# A nanobody at the helix and strand surface of a Ylxp-like protein

The starting design is a 124-residue nanobody whose three CDR loops lie across a helix and a neighbouring strand of a bacterial Ylxp-like protein. Residues are numbered sequentially along each chain, not by an antibody scheme.

Target sequence: MKILLMKVKLRASWVHSLKEKRMIVKSIVQRLRNKFNISVCEVECQDMHQTIVIGITGICGSSSQMDSTIENIITFIECNTDAEIIDIQAEEDVL

Starting nanobody: QVQLVESGGGLVQPGGSLRLSCAASGFSIRIYTIAWFRQAPGKEREGVSWLNGYLGRATYVDSVKDRFTISRHNANNTVYLQMNMLKPEDTAIYYCAAMRLYTVDEGEENFLYWGQGTQVTVSS

Predicted complex (target, then binder):
């Protein structure tokens, strides 16, 4: 059993309030949960209105499934928000 | 099945150029860090250049900076190392390697997949 651990950092350079940022975060987090069998939430920079850091975890049965899941998550984020991905960390853990 | 295959090594005179290729199969280079390592005779293997597959961010050790360029071609799933102004001290076996996860620690122990190596010899 393989465990996916991701942290994705996004920049929303047009955002000027925490209220606006939180609406964007809520939207992308909910869409990710609906699309993928994962746990996802904002994990850092909650008080910064132009920086979004999302943590993601899930279970994969193989290295091939791991790679497909990572790529599909990244593509989904790109297609479902105007915020720009500025960093990605991804780790695999084995139980 | 994951595989990395290097090519493009050879014999070249000092000041010359070579282009190394690393063809990857069984995974997408877009979501890996691909790196070149080298091992000179009697020395430990050392990192040379790293490419973040998503961001396209390249880093280099100081000794090759401004002479070597790492790049990629996503359609062919291939990473390249353009080596210019080659010196005798660049003589080594060059290895392509892939790290499944994006990390800040780019040490050799984090790379899971390795090619067989290609010999680069810089001699007059």

CDR1 rests on the helix, where the binder's Arg30 forms salt bridges with target Glu71 and Glu78, and its Ile31 and Tyr32 meet target Asp67. From CDR2, Tyr54 spans helix and strand, and Leu55 lies against target Ile86. From CDR3, Arg100 pairs with target Glu92 and Leu101 touches target Ala90.

All structures here are model-generated, and all effects on binding are predicted by scoring them, not measured. Each variant is built on the best design so far and compared with it.

## Around target Asp67

R100Y replaces the CDR3 arginine that lies against target Glu92 and forms a salt bridge with it. The modelled interaction gets stronger, and the mutation is carried forward. Tyr100 packs against target Met66, Asp67, Ile70, Ala90 and Glu92, and hydrogen-bonds to Asp67. In this setting, the wider coverage of helix and strand probably outweighs the lost charge pair.

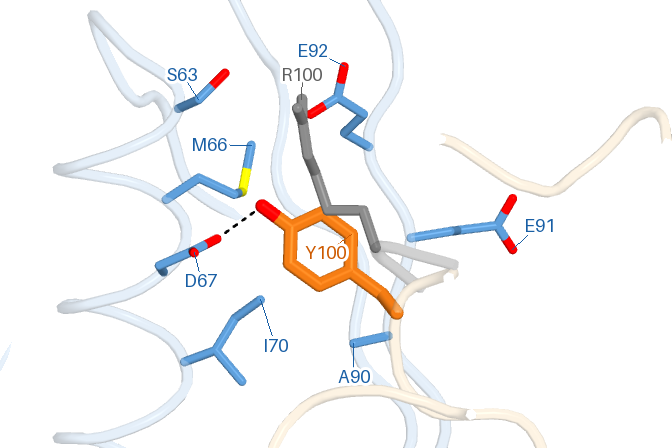
R100Y near target Met66, Asp67, Ile70, Ala90 and Glu92, with the old side chain in gray, the new one in orange and target residues in blue. Each close-up shows one of several predicted models, with close polar atoms joined by dashes; the text goes by what most predictions agree on, which may be fewer bonds.

Y32F removes the hydroxyl from a CDR1 tyrosine that both touches and hydrogen-bonds to target Asp67. This variant is inferior by the score, so Tyr32 stays. The phenylalanine keeps the packing but loses the bond. New hydrogen bonds from binder Tyr113 to Asp67 and from binder Arg30 to target Thr75 apparently do not compensate here.

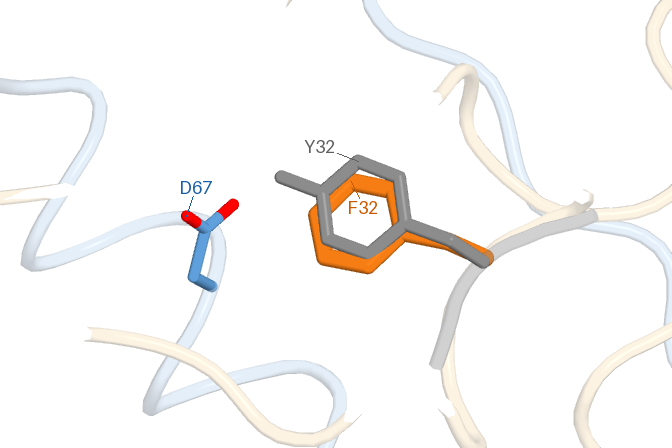
Y32F beside target Asp67.

## CDR3 along the target strand

S28A+Y102G changes a serine that grazes target Glu71 and a tyrosine that rests on target Gln89. The modelled interaction strengthens, making this the best design so far. Ala28 still grazes Glu71, while Gly102 only brushes target Ile88 and Gln89. Losing the ring may let CDR3 settle against the strand, but the contacts give no clear explanation, and neither mutation can be credited alone.

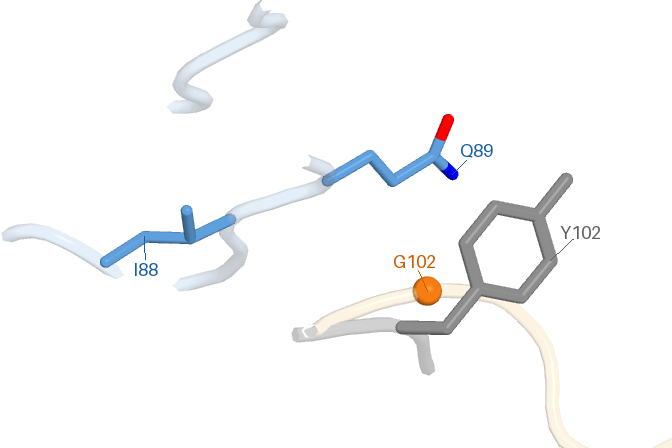
Y102G beside target Ile88 and Gln89.

L101S+G102Y restores that ring in place of the lightly touching glycine and changes Leu101, which now packs against target Ile88 and makes a backbone-to-backbone hydrogen bond with Ala90. The result is far inferior by the score. No reliable pose emerges, so new contacts cannot be read, and either mutation could be responsible.

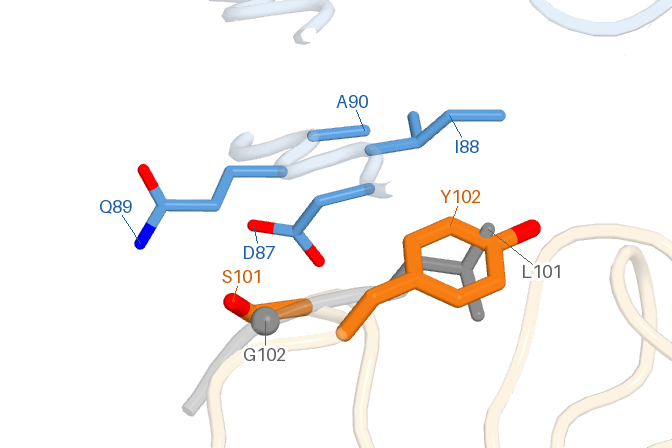
L101S+G102Y along target Asp87, Ile88, Gln89 and Ala90.

L101S alone tests the leucine that covers target Ile88 and bonds to the Ala90 backbone. The modelled interaction gets weaker, and leucine is retained. Ser101 keeps the backbone bond but no longer reaches Ile88, while binder Arg30 gains contacts with target Glu71 and Thr75. The nonpolar contact with Ile88 therefore seems to matter in its own right.

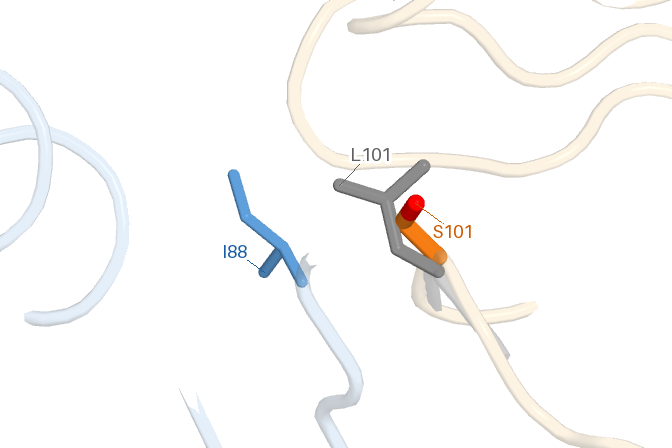
L101S next to target Ile88.

## CDR1 and its neighbours on the helix

R30K+Y54G alters both binder partners of target Glu78. Arg30 forms a salt bridge with it, and Tyr54 hydrogen-bonds to it while packing against it and target Ile74, Ile85 and Ile88. The modelled interaction becomes much weaker, with no dependable placement of the nanobody. Lysine preserves the charge, so emptying the tyrosine's hydrophobic site is the likelier cause, though it is not isolated.

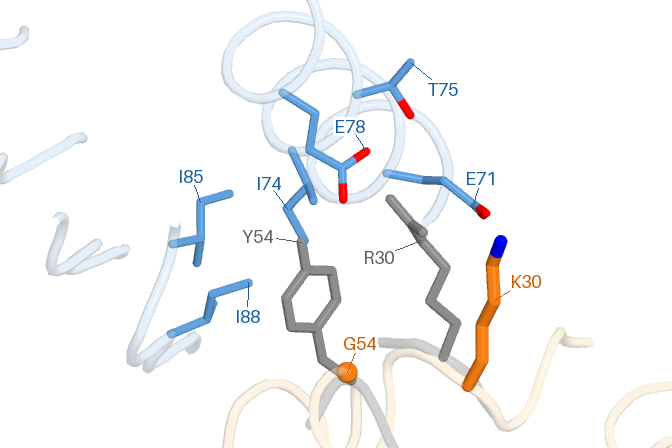
R30K+Y54G laid onto the earlier design's pose, near target Ile74, Glu78, Ile85 and Ile88.

R30D+L101S reverses the charge facing target Glu78 and shortens the leucine on target Ile88. By the score it is far inferior, and its pose is uncertain. The drop exceeds that of L101S alone, which suggests that an aspartate is poorly tolerated beside the acidic helix.

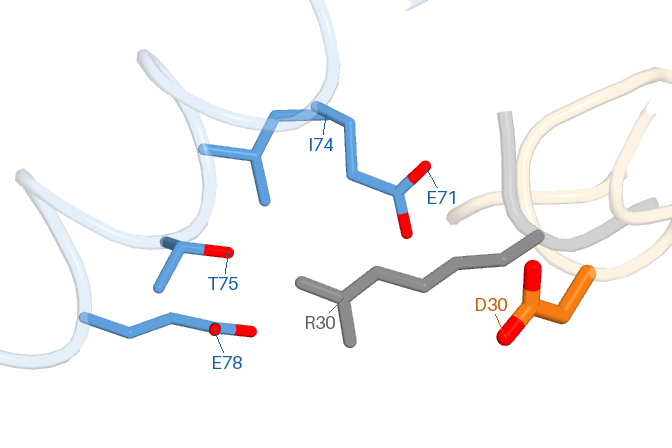
R30D superposed on the earlier design's pose, near target Glu71, Ile74, Thr75 and Glu78.

I31Q+T103E replaces an isoleucine nestled against target Asp67, Ile70 and Glu71, along with a threonine that just reaches target Gln89. The modelled interaction weakens sharply, and no convincing complex forms. Glutamine may be too polar for the spot over Ile70, or the added glutamate may be repelled by this acidic face.

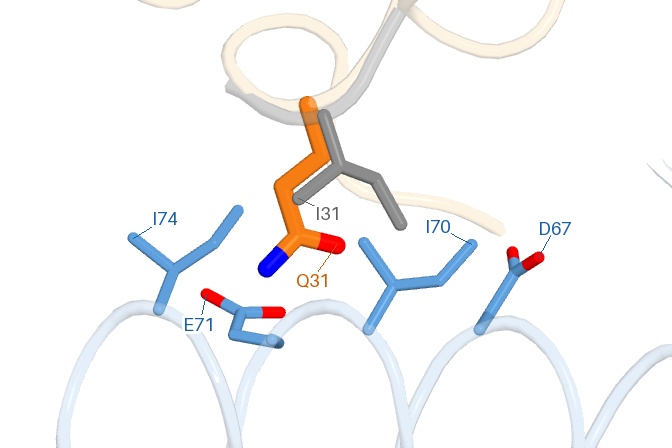
I31Q placed on the earlier design's pose, beside target Asp67, Ile70, Glu71 and Ile74.

I31K+Y100R puts positive charges in place of that isoleucine and of Tyr100, which spans target Met66 to Glu92. Both old residues touch target Asp67 and Ile70. The variant proves far inferior by the score and has no trustworthy pose. Although the charges complement the target, the pair may leave Ile70 without a good nonpolar partner.

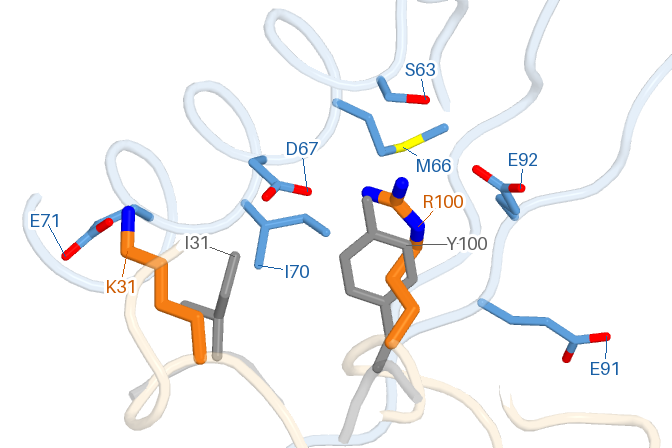
I31K+Y100R laid onto the earlier design's pose, near target Met66, Asp67, Ile70, Glu71 and Glu92.

## Between strand and helix

L55V+L101R changes the binder's leucines on the strand, which contact target Ile86 and Ile88 respectively. A much weaker modelled interaction follows, and the binding position is unresolved. Valine may be too short to reach Ile86, and arginine brings charge to a hydrophobic contact, but their effects cannot be separated.

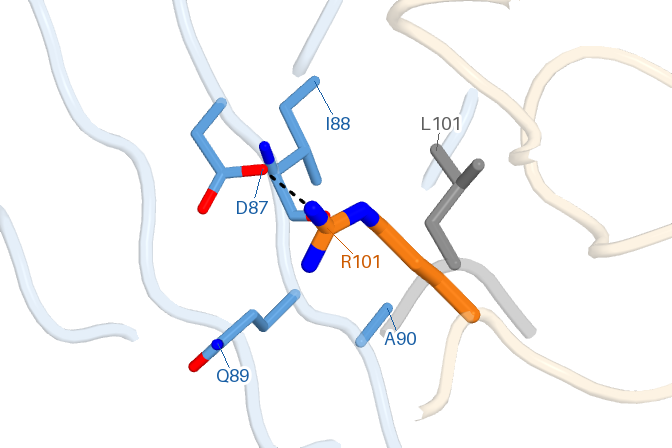
L101R along target Asp87, Ile88, Gln89 and Ala90.

R30Y+Y100F removes the arginine paired with target Glu78 and the hydroxyl through which Tyr100 bonds to target Asp67. The score ranks it far inferior, and the model cannot place it reliably. Giving up two polar links to acidic residues is a plausible cause, even with aromatic rings available for packing.

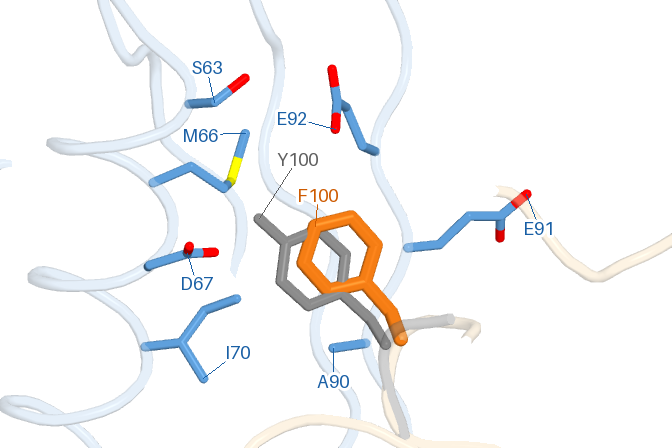
Y100F near target Met66, Asp67, Ile70, Ala90 and Glu92.

R30K+Y54P again changes the salt-bridging arginine at target Glu78 and the tyrosine over target Ile74, Ile85 and Ile88. The modelled interaction is much weaker, without a settled pose. Proline offers neither the ring's reach nor its hydroxyl and may distort CDR2, although the lysine could also contribute.

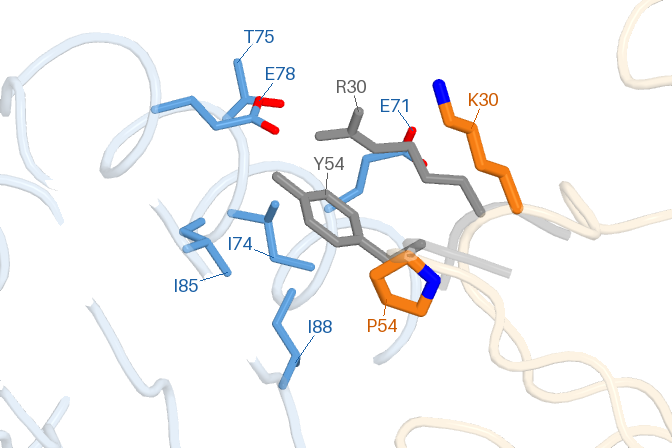
R30K+Y54P superposed on the earlier design's pose, near target Ile74, Glu78, Ile85 and Ile88.

L101D puts an acid in place of the leucine on target Ile88. This single mutation is far inferior by the score. The backbone bond to target Ala90 survives and binder Arg30 gains a hydrogen bond to target Thr75, but the Ile88 packing disappears. Aspartate probably fares worse than serine because it also brings negative charge to a hydrophobic spot on an acidic surface.

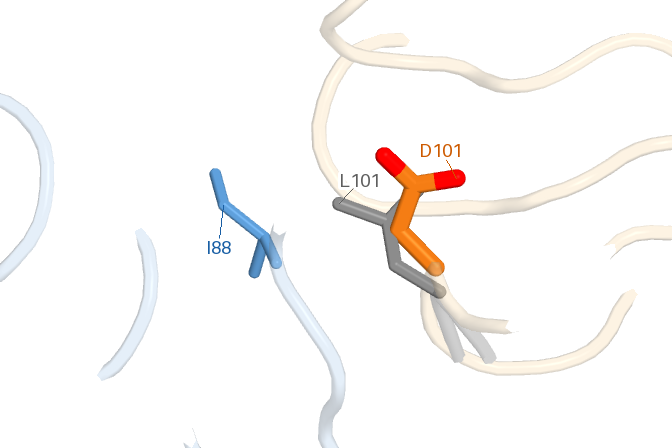
L101D next to target Ile88.

Y32K+Y100R exchanges both binder tyrosines that hydrogen-bond to target Asp67 for basic residues. The modelled interaction gets much weaker, and no credible pose is found. Opposite charge alone is evidently insufficient, perhaps because this site needs an aromatic ring at one of the two positions.

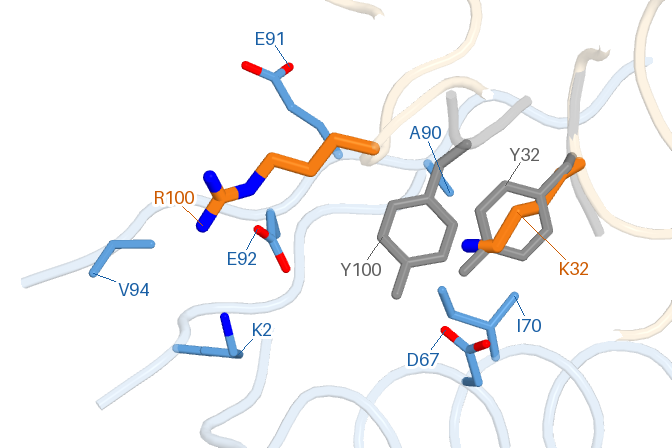
Y32K+Y100R placed on the earlier design's pose, near target Asp67, Ile70, Ala90 and Glu92.

Y54I+L101Y changes the two binder residues that share target Ile88, one also bonding to Glu78 and the other to Ala90. The outcome is far inferior by the score, with the pose left in doubt. Both replacements can make nonpolar contacts, so shape may be the problem: isoleucine is shorter and cannot bond to Glu78, while tyrosine may crowd the strand.

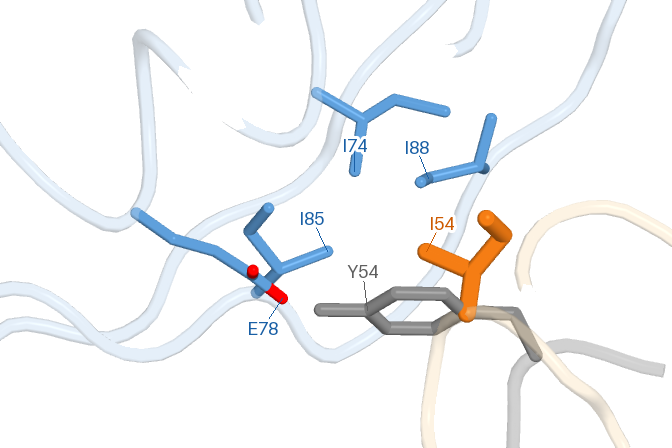
Y54I among target Ile74, Glu78, Ile85 and Ile88.

## Asp67 and the adjoining hydrophobic surface

Y32F+Y100R replaces the two tyrosines bonded to target Asp67, including the one that also covers target Met66, Ile70, Ala90 and Glu92. The modelled interaction gets stronger, and both mutations are carried forward. Phe32 packs against Asp67, and binder Tyr113 gains a hydrogen bond to it. Arg100 lies against Met66 and Ala90 and forms salt bridges with both Asp67 and Glu92.

Y32F was unfavorable beside Tyr100, and Arg100 reached only Glu92 in the starting design, so the two positions appear coupled. Removing the hydroxyl at 32 may free Asp67 for the arginine while preserving the ring, though the intervening changes at 28 and 102 could also matter.

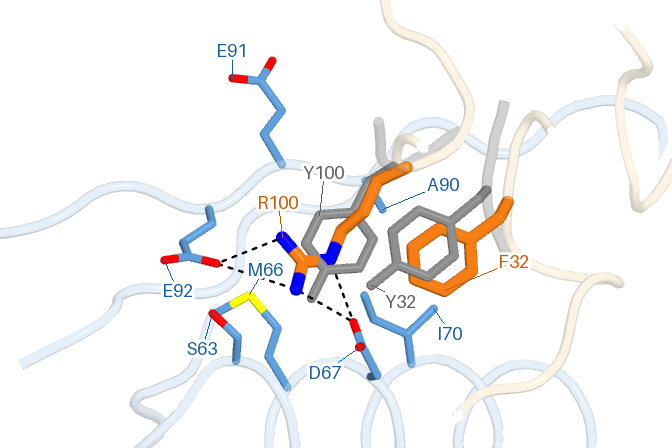
Y32F+Y100R near target Met66, Asp67, Ile70, Ala90 and Glu92.

I31G strips away the side chain that packs against target Asp67, Ile70 and Glu71. The modelled interaction weakens greatly, and the nanobody has no well-defined pose. As the only mutation, it shows how much the prediction depends on Ile31, probably through its cover of the helix, though glycine may also loosen CDR1.

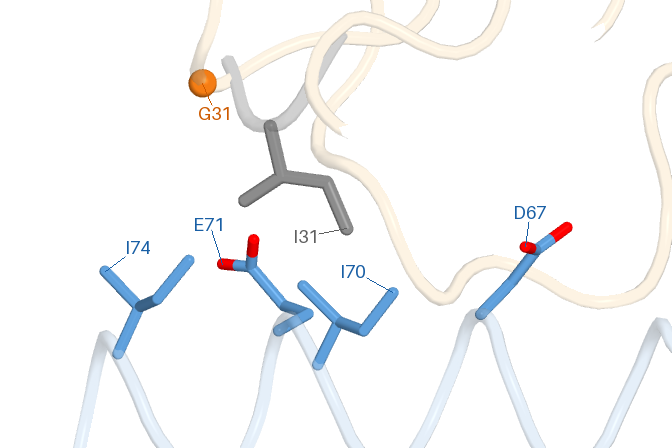
I31G beside target Asp67, Ile70, Glu71 and Ile74.

F32Y+L101S returns a hydroxyl to the ring on target Asp67 and shortens the leucine on target Ile88. It is far inferior by the score. Tyr32 regains its hydrogen bond to Asp67 as binder Tyr113 loses its own, suggesting that they compete. Ser101 holds the Ala90 backbone but leaves Ile88, a known liability, and a new salt bridge from binder Arg30 to target Glu71 does not offset the losses.

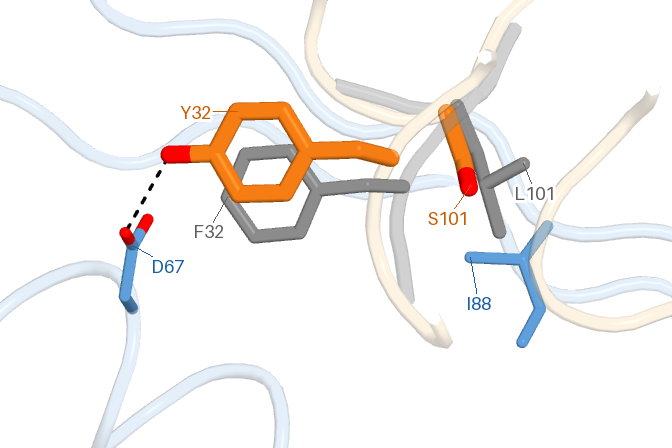
F32Y+L101S beside target Asp67 and Ile88.

A28R+Y54N changes an alanine now resting on target Glu71 and the tyrosine that covers target Ile74, Ile85 and Ile88 and bonds to Glu78. The modelled interaction is far weaker, and no reliable pose results. Asparagine is probably too small and polar for the isoleucine cluster, although a clash from the arginine cannot be excluded.

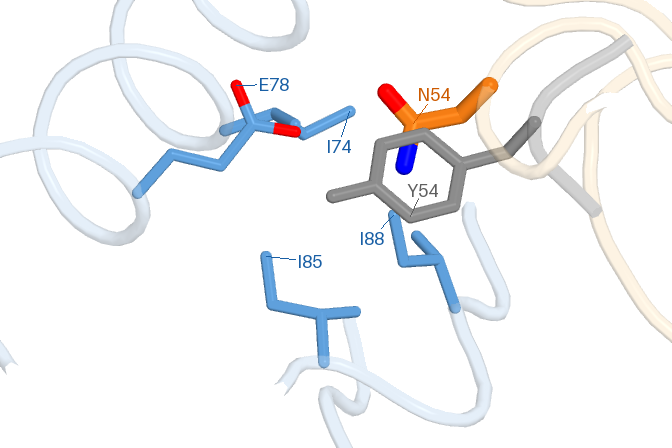
Y54N among target Ile74, Glu78, Ile85 and Ile88.

## What the target surface asks of a binder

The best design overall comes from Y32F+Y100R and differs from the start by S28A+Y32F+Y102G, with arginine restored at 100. It is far superior to the start by the score, and its interface is predicted with confidence.

Final nanobody: QVQLVESGGGLVQPGGSLRLSCAASGFAIRIFTIAWFRQAPGKEREGVSWLNGYLGRATYVDSVKDRFTISRHNANNTVYLQMNMLKPEDTAIYYCAAMRLGTVDEGEENFLYWGQGTQVTVSS

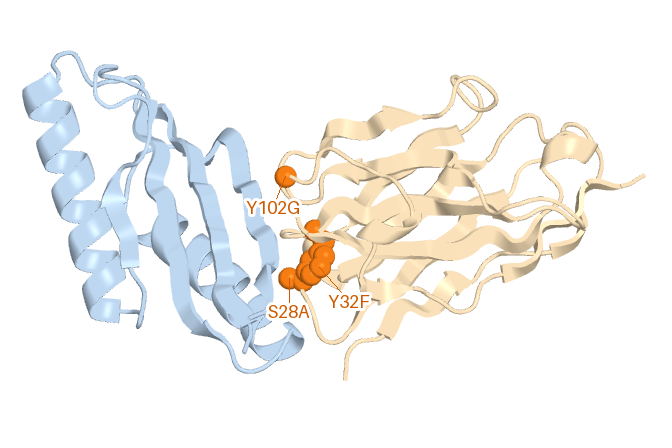
The whole final complex, with the target in pale blue, the binder in pale orange and the side chains that differ from the start as orange spheres.

The predictions favor a hydrophobic centre with well-placed partners for the acids around it. Single mutations support binder Ile31 over target Ile70, and Leu101 over target Ile88 alongside its backbone bond to Ala90. Binder Tyr54 on the isoleucine cluster and Glu78, Arg30 at Glu78, and Leu55 on Ile86 also appear worth keeping, though they were changed only in pairs.

At target Asp67, the favored arrangement combines a Phe32 ring, a Tyr113 hydrogen bond and an Arg100 that also reaches Glu92, so binder positions 32 and 100 are best chosen together. Small residues at 28 and 102 are favored as a pair. The predictions argue against shrinking the hydrophobic anchors or making them polar, adding acids opposite this acidic face, and trading nonpolar packing for positive charge alone.